Substitutions in a nanobody designed against ParC

The target is the partitioning-associated protein ParC from Pseudomonadota.

Target sequence: MIAIEPKALQEAADAHLVRGAEIRAAEDGEGLVVIVDLGEDRRVVGLARNRGVRYFQSFDGAAALLLERGISKFAANTVGWTPRTQPKWMKHRGHNCEGLIAAASI

Starting nanobody, numbered sequentially along the chain: EVQLVESGGGLVQPGGSLTLSCAASGSISNALFLAWYRQAPGKKRELVAGILRSGFTLYADSVKGRFTISRDNAKNSVYLQMNSLRAEDTAVYYCAVHFSGPRGEDHWGQGTLVTVSS

Computed backbone of the complex, before any changes:
């Protein structure tokens, strides 16, 4: 999948060419990636100066990139991704229904 | 405000080449997106090729490797080089320019007909 660098992504967003976006786990396991739909083309968000794919360690960071560019509707896909930090609700077992949830799941 | 005039369309045999030109009445150097669209009878208008201000190019899958978009800011012109033409490339081709700004304005030409036929 061909990367799009930040300047070109901003220009594409400003020109209303971004038809959709998805935040998902990278196939190589290096973290989350952002994918944008540009007509028939899909592009992974890359680093400036064609320095490869940009990885994110959280959905919040990936979402911020999209929101900064005016892309406010996008999909999140957690398949194959595990949070690096356990959320507080997963550490407190009192959030399960009648104690059914182990500390590691909903 | 900005007027666009396409030229270079016509009748060509399959496998042939054409160069489309789009002349703008004003500067296009600050345009965010310069593009060629096409519309065949009975079909929706589709993006054929585009070039962002940064130089990033976009192509429809059906024309990749055969068509090349280019710009000449000094001449306020956009070009589409079309090689290895096929019958399915038959359409009216439109030049389009998108400028930045709070309103975000698109400008369109009137179109030029390309017919690919034996």

All structures and effects on binding described here come from a structure prediction model, and none has been measured in a laboratory.

What happens when the starting binder takes the substitution Ser54 to Phe, in CDR2?

Prediction: A large loss, so the starting design remains the incumbent, the best so far. Ser54 lies against the target's Lys7 and forms side-chain and backbone hydrogen bonds with its Glu11. With Phe, the binder cannot be placed reliably on the target. A bulky ring with no hydroxyl probably suits this close polar contact poorly.

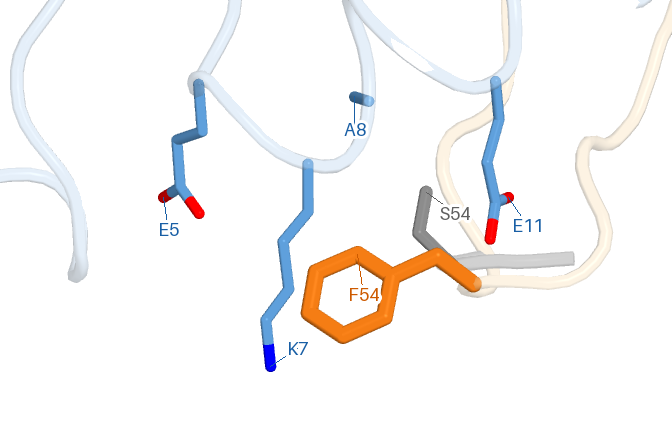
Ser54 to Phe, with the old side chain gray, the new one orange, and target residues Glu5, Lys7, Ala8 and Glu11 blue. Only one of the repeated predictions is pictured each time, with dashes for its possible hydrogen bonds; the text counts only contacts that most of the models share.

How does the binder fare with Thr57 to Ile, also in CDR2?

Prediction: It scores about level with the incumbent, which stays. Thr and Ile each only graze the target's Arg43, so replacing the hydroxyl with hydrocarbon changes little at the interface.

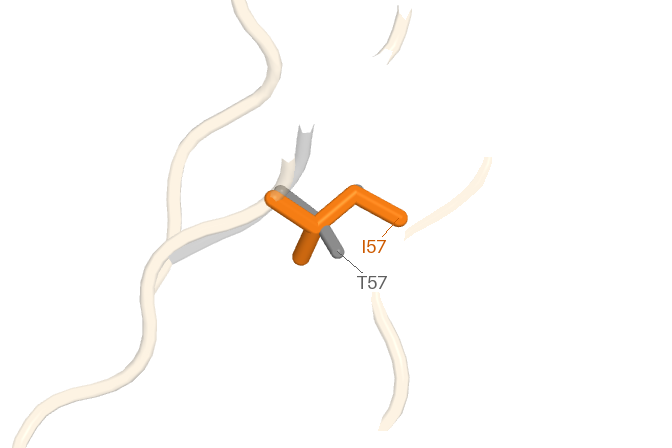
Thr57 to Ile, with no target residue near enough to be drawn.

What does Ser54 to Arg do to the binder?

Prediction: This design scores far below the incumbent and is set aside. Arg might seem a natural partner for the target's negatively charged Glu11, yet no dependable binding arrangement emerges. The hydrogen bonding of Ser54 probably relies on a short reach that the long Arg side chain cannot reproduce.

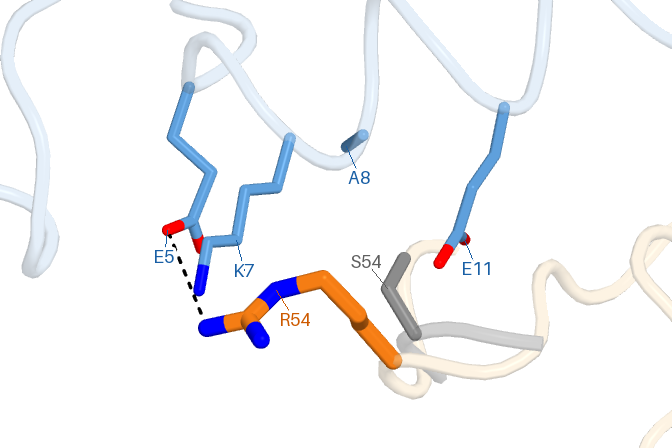
Ser54 to Arg, beside target residues Glu5, Lys7, Ala8 and Glu11.

What follows from Phe33 to Ile, in the binder's CDR1?

Prediction: Binding is predicted to be much worse, and Phe stays. Its ring rests on Leu17 in a target loop, whereas the Ile design has no well-defined position on ParC. Ile is also hydrophobic, but it is shorter and branched, and may be unable to cover Leu17 as the flat ring does.

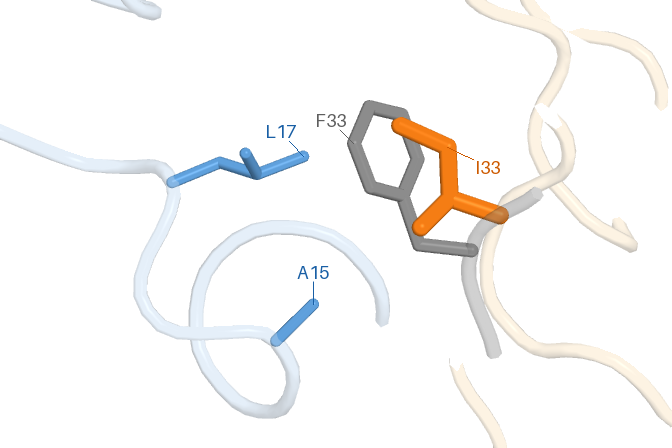
Phe33 to Ile, with target residues Ala15 and Leu17.

How do Leu52 to Gly and Ser54 to Thr fare together in the binder's CDR2?

Prediction: The pair is far inferior by the score, and neither is kept. In the incumbent, Leu52 nestles against Ala8, Glu11 and Ala12 on the target helix, while Ser54 hydrogen bonds to that same Glu11. The new design's placement is uncertain. Gly removes a hydrophobic side chain and Thr adds a methyl beside the hydroxyl, so either or both could be responsible.

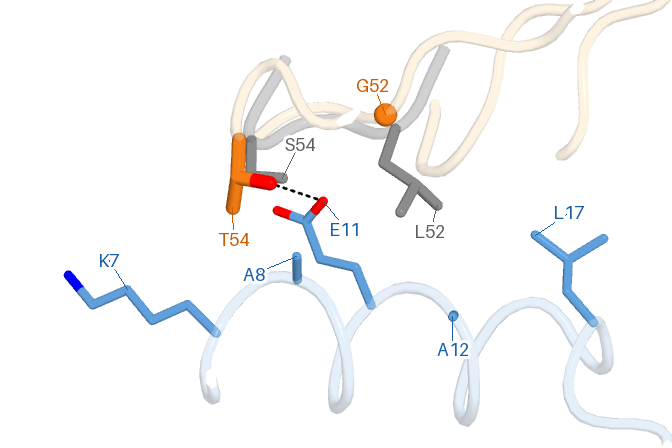
Leu52 to Gly and Ser54 to Thr, with target residues Lys7, Ala8, Glu11, Ala12 and Leu17.

What if the binder combines Leu52 to Lys with Thr57 to Tyr?

Prediction: A large loss, which leaves the incumbent in place. No reliable complex is modelled. Lys would bring a charge to where Leu52 covers the target's nonpolar Ala8 and Ala12. That is the likelier cause, since Thr57 only skims the target's Arg43, but Tyr is not tested alone.

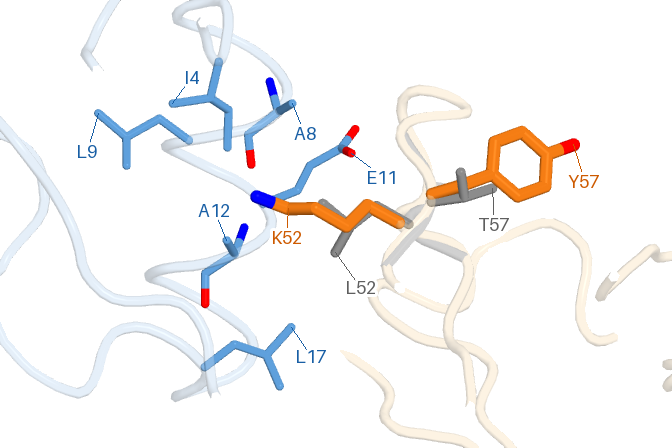
Leu52 to Lys and Thr57 to Tyr, laid onto the earlier design's pose, with target residues including Ala8, Glu11, Ala12 and Leu17.

Where does Ser54 to Leu leave the binder?

Prediction: It scores below the incumbent and is dropped, though the loss is smaller than with Phe or Arg. Its position on ParC is again unresolved. Leu cannot supply the hydroxyl that Ser offers the target's Glu11, which fits a preference for a small hydrogen-bonding residue here.

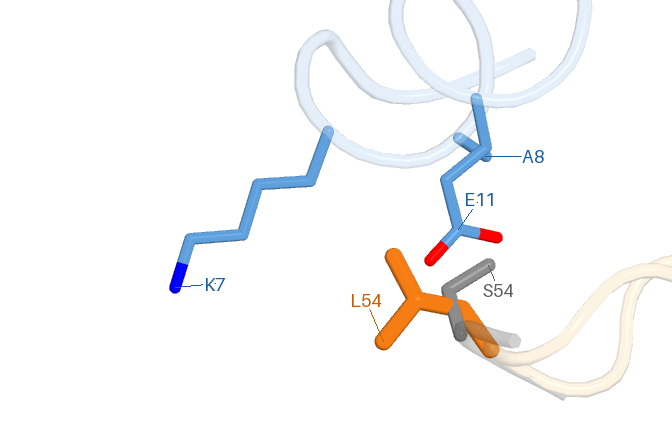
Ser54 to Leu, near target residues Lys7, Ala8 and Glu11.

What is the effect of Gly104 to Leu, in the binder's CDR3?

Prediction: A gain, and this design becomes the incumbent. Gly has no consistent contact with the target, while Leu reaches its Ala15 and His16, where the helix gives way to a loop. Elsewhere, the binder's Asp61 settles against the target's Glu40, and the binder's His98 loses contact with Ala15. The added side-chain packing plausibly outweighs that lost contact.

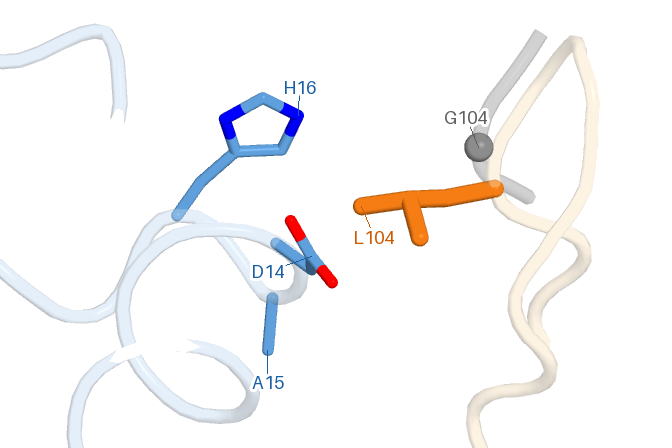
Gly104 to Leu, with target residues Asp14, Ala15 and His16.

What comes of pairing Arg53 to Gln with Tyr59 to Asn in the binder's CDR2?

Prediction: The design is predicted to bind much worse, so both are discarded. Position 53 keeps its backbone hydrogen bond to the target's Glu11, and position 59 brushes the target's Asp41 before and after. The binder's Leu32 does lose its contact with Glu11. Removing a positive charge near that glutamate may matter, as may losing the Tyr ring, but the contacts do not explain so large a drop.

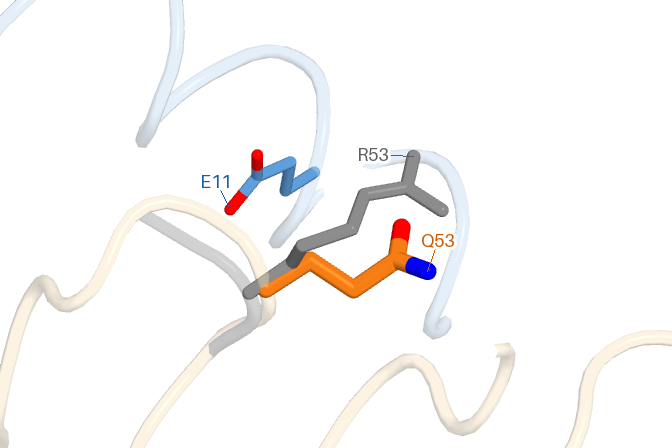
Arg53 to Gln, with target residue Glu11.

How does the binder respond to Phe56 to Val, in CDR2?

Prediction: The Val design is superior by the score and takes over as incumbent, carrying Leu104 with it. Phe touches the target's Ile4, Ala8 and Arg43, and Val keeps only Ala8. However, new backbone hydrogen bonds join the binder's Thr57 to the target's Arg43 and the binder's Tyr59 to the target's Asp41. The binder's Asp61 also no longer sits close to the like-charged Asp41, while its Ser54 loses contact with the target's Lys7. The smaller side chain may let CDR2 approach the target strand closely enough for backbone bonding.

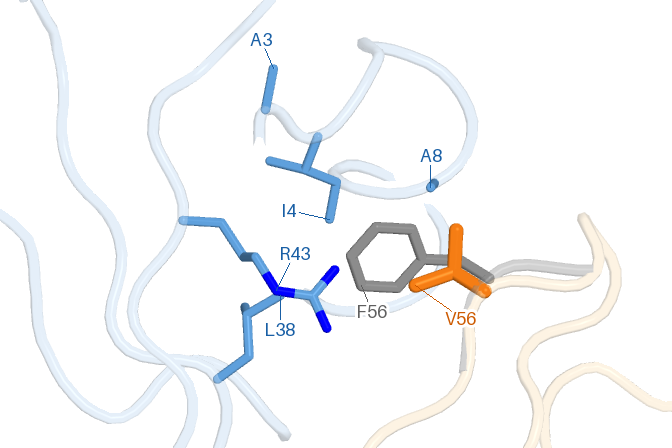
Phe56 to Val, with target residues Ala3, Ile4, Ala8, Leu38 and Arg43.

What happens with Val56 to Ser at the same binder position?

Prediction: It scores far below the incumbent, and Val is retained. Ser hardly reaches the target's Ala8, and the binder's Leu58 loses its contact with the target's Asp41. Smallness alone therefore seems insufficient: position 56 appears to need a compact side chain that still offers a nonpolar surface.

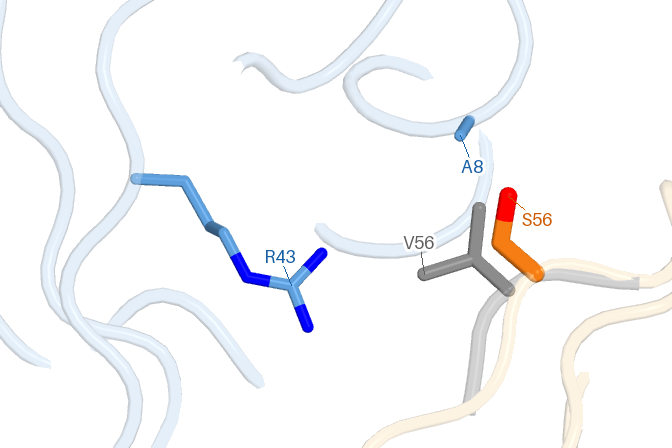
Val56 to Ser, with target residues Ala8 and Arg43.

What does Leu104 to Arg do in the binder's CDR3?

Prediction: No appreciable change, so Leu stays. In this comparison Leu only brushes the target's Asp14, Ala15 and His16, while Arg lies against His16. Such different side chains scoring alike suggests a tolerant position at the rim of the interface.

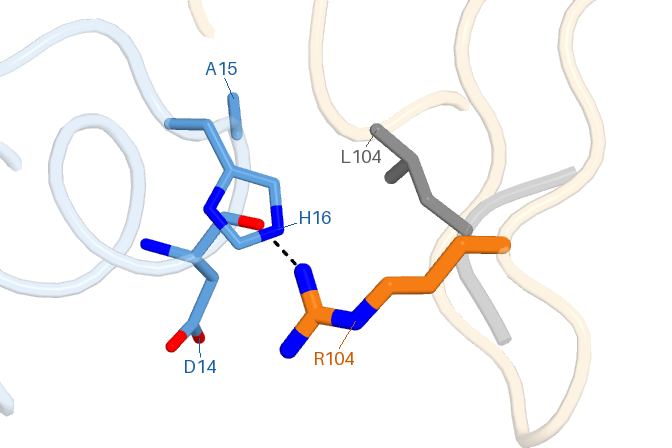
Leu104 to Arg, with target residues Asp14, Ala15 and His16.

How does the binder fare with Ser54 to Thr and Leu58 to Gly, both in CDR2?

Prediction: A large loss, and the incumbent stands. Ser54 here touches the target's Ala8 and hydrogen bonds to its Glu11, while Leu58 rests on the target's strand residues Leu38 and Asp41. The altered binder cannot be positioned with confidence. Gly would remove the strand packing and Thr might crowd the helix. Thr54 appears only alongside a Leu to Gly substitution, so its own effect is unknown.

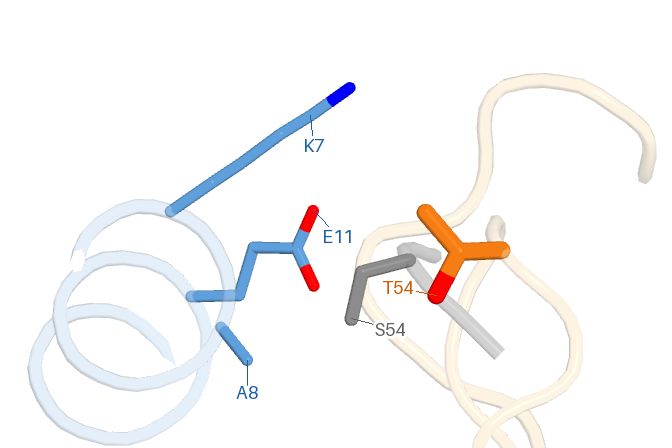
Ser54 to Thr, laid onto the earlier design's pose, with target residues Lys7, Ala8 and Glu11.

What if the binder takes Thr57 to Phe?

Prediction: The two designs are about equal by the score, and Thr is kept. Both make the backbone hydrogen bond from position 57 to the target's Arg43. That bond needs no particular side chain, and the ring adds no contact of its own.

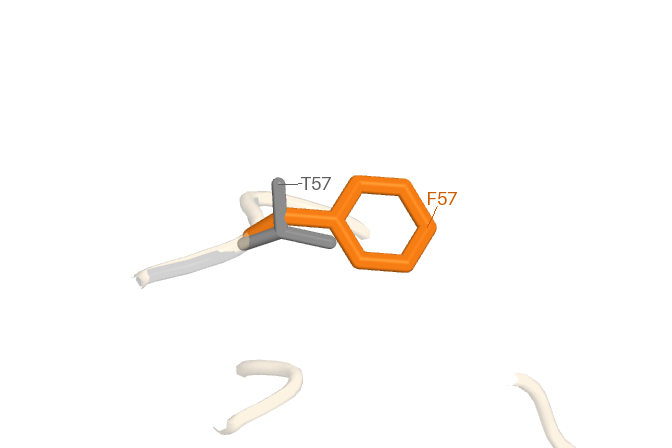
Thr57 to Phe, with no target residue within drawing range.

What is the effect of Thr57 to Leu in the binder?

Prediction: Binding is expected to be much the same, leaving the incumbent unchanged. The backbone hydrogen bond to the target's Arg43 persists. The side chain probably points away from ParC, where extra hydrophobic surface has nothing to cover.

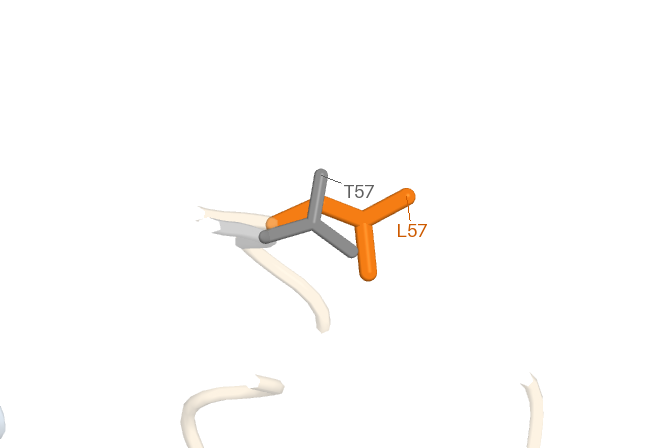
Thr57 to Leu, with no target residue close enough to show.

What follows from Gly55 to Asp in the binder's CDR2 together with His98 to Leu in its CDR3?

Prediction: The pair scores above the incumbent, and both substitutions are carried forward. Position 55 has no lasting target contact as either Gly or Asp. His98 has none at this stage either, but Leu98 sits against the target's Ala15, whose methyl group suits a nonpolar partner. That contact is a plausible source of the predicted gain, although an indirect effect of Asp55 cannot be separated from it.

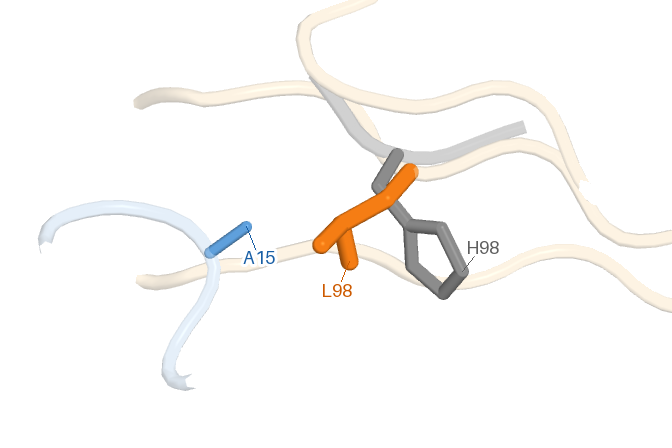
His98 to Leu, with target residue Ala15.

How does the binder respond to Ser54 to Tyr?

Prediction: This design is far inferior by the score, and Ser remains. Ser54 still hydrogen bonds to the target's Glu11, whereas the Tyr design yields no trustworthy complex. Tyr has a hydroxyl too, but carries it at the far end of a large ring, probably too distant to do the same job.

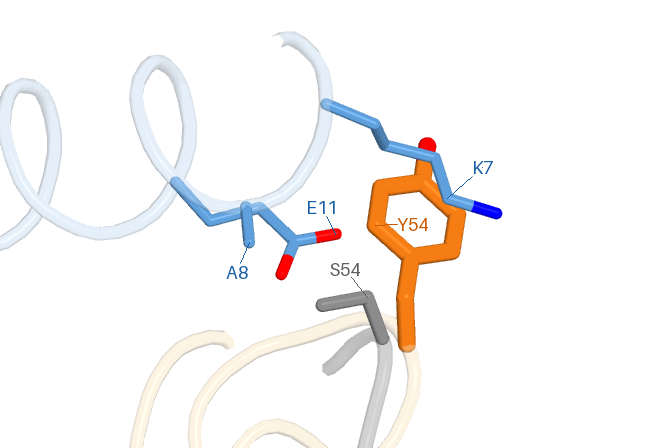
Ser54 to Tyr, laid onto the earlier design's pose, with target residues Lys7, Ala8 and Glu11.

Where does Thr57 to Arg leave the binder?

Prediction: Roughly level with the incumbent, which is retained. The backbone hydrogen bond to the target's Arg43 survives even with a like-charged side chain at position 57. The binder's Leu104 loses contact with the target's His16, at no evident cost.

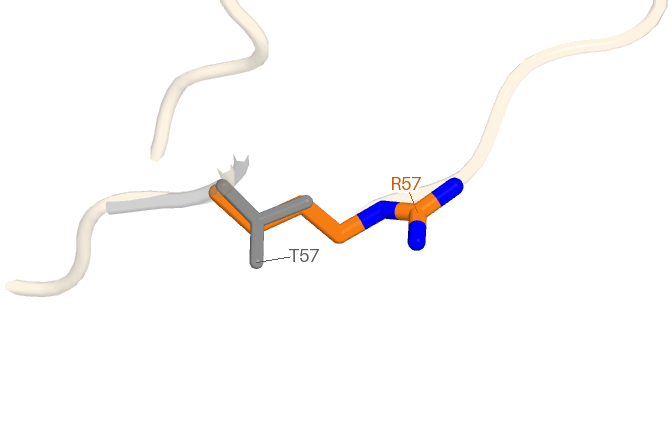
Thr57 to Arg, with no target residue near enough to appear.

The best design overall carries Gly55 to Asp, Phe56 to Val, His98 to Leu and Gly104 to Leu. It is predicted to bind far better than the starting design, and its interface is modelled with confidence.

Final sequence: EVQLVESGGGLVQPGGSLTLSCAASGSISNALFLAWYRQAPGKKRELVAGILRSDVTLYADSVKGRFTISRDNAKNSVYLQMNSLRAEDTAVYYCAVLFSGPRLEDHWGQGTLVTVSS

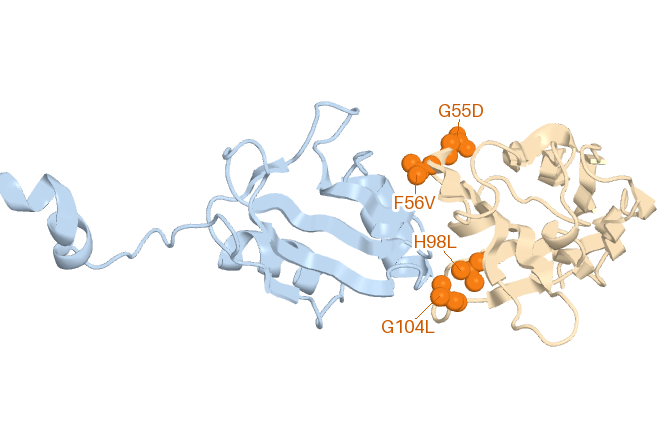
The whole final complex, with the target pale blue, the binder pale orange and the side chains that differ from the start as orange spheres.

The predictions favor a binder that covers the ParC helix with nonpolar side chains while hydrogen bonding to its Glu11. The binder's Ser54 supplies a small hydroxyl side chain for that glutamate, and its Arg53 adds a backbone bond. Around them, the binder's Leu52 covers the target's Ala8, Glu11 and Ala12, its Leu32 lies along Glu11, Asp14 and Ala15, and its aromatic Phe33 meets Leu17. In CDR3, Leu98 and Leu104 extend the packing around the target's Ala15 and His16. Position 104 scores better with Leu than Gly and also accepts Arg, while the evidence for Leu98 is shared with Asp55.

Along the target strand, the predictions favor a close backbone approach. A compact hydrophobic Val at binder position 56 goes with backbone hydrogen bonds from Thr57 and Tyr59 to the target's Arg43 and Asp41. The binder's Leu58 covers the target's Leu38 and Asp41, and in the framework, Asp61 meets the target's Glu40 and Lys64 forms a salt bridge with its Asp41. Single substitutions at binder position 57 make little difference.

In the binder, the predictions argue against bulky residues at 54, Ile at 33, and either a large ring or a small polar residue at 56. They also disfavor designs that give up Leu52, Leu58, or Arg53 and Tyr59 together, though those warnings rest on paired substitutions.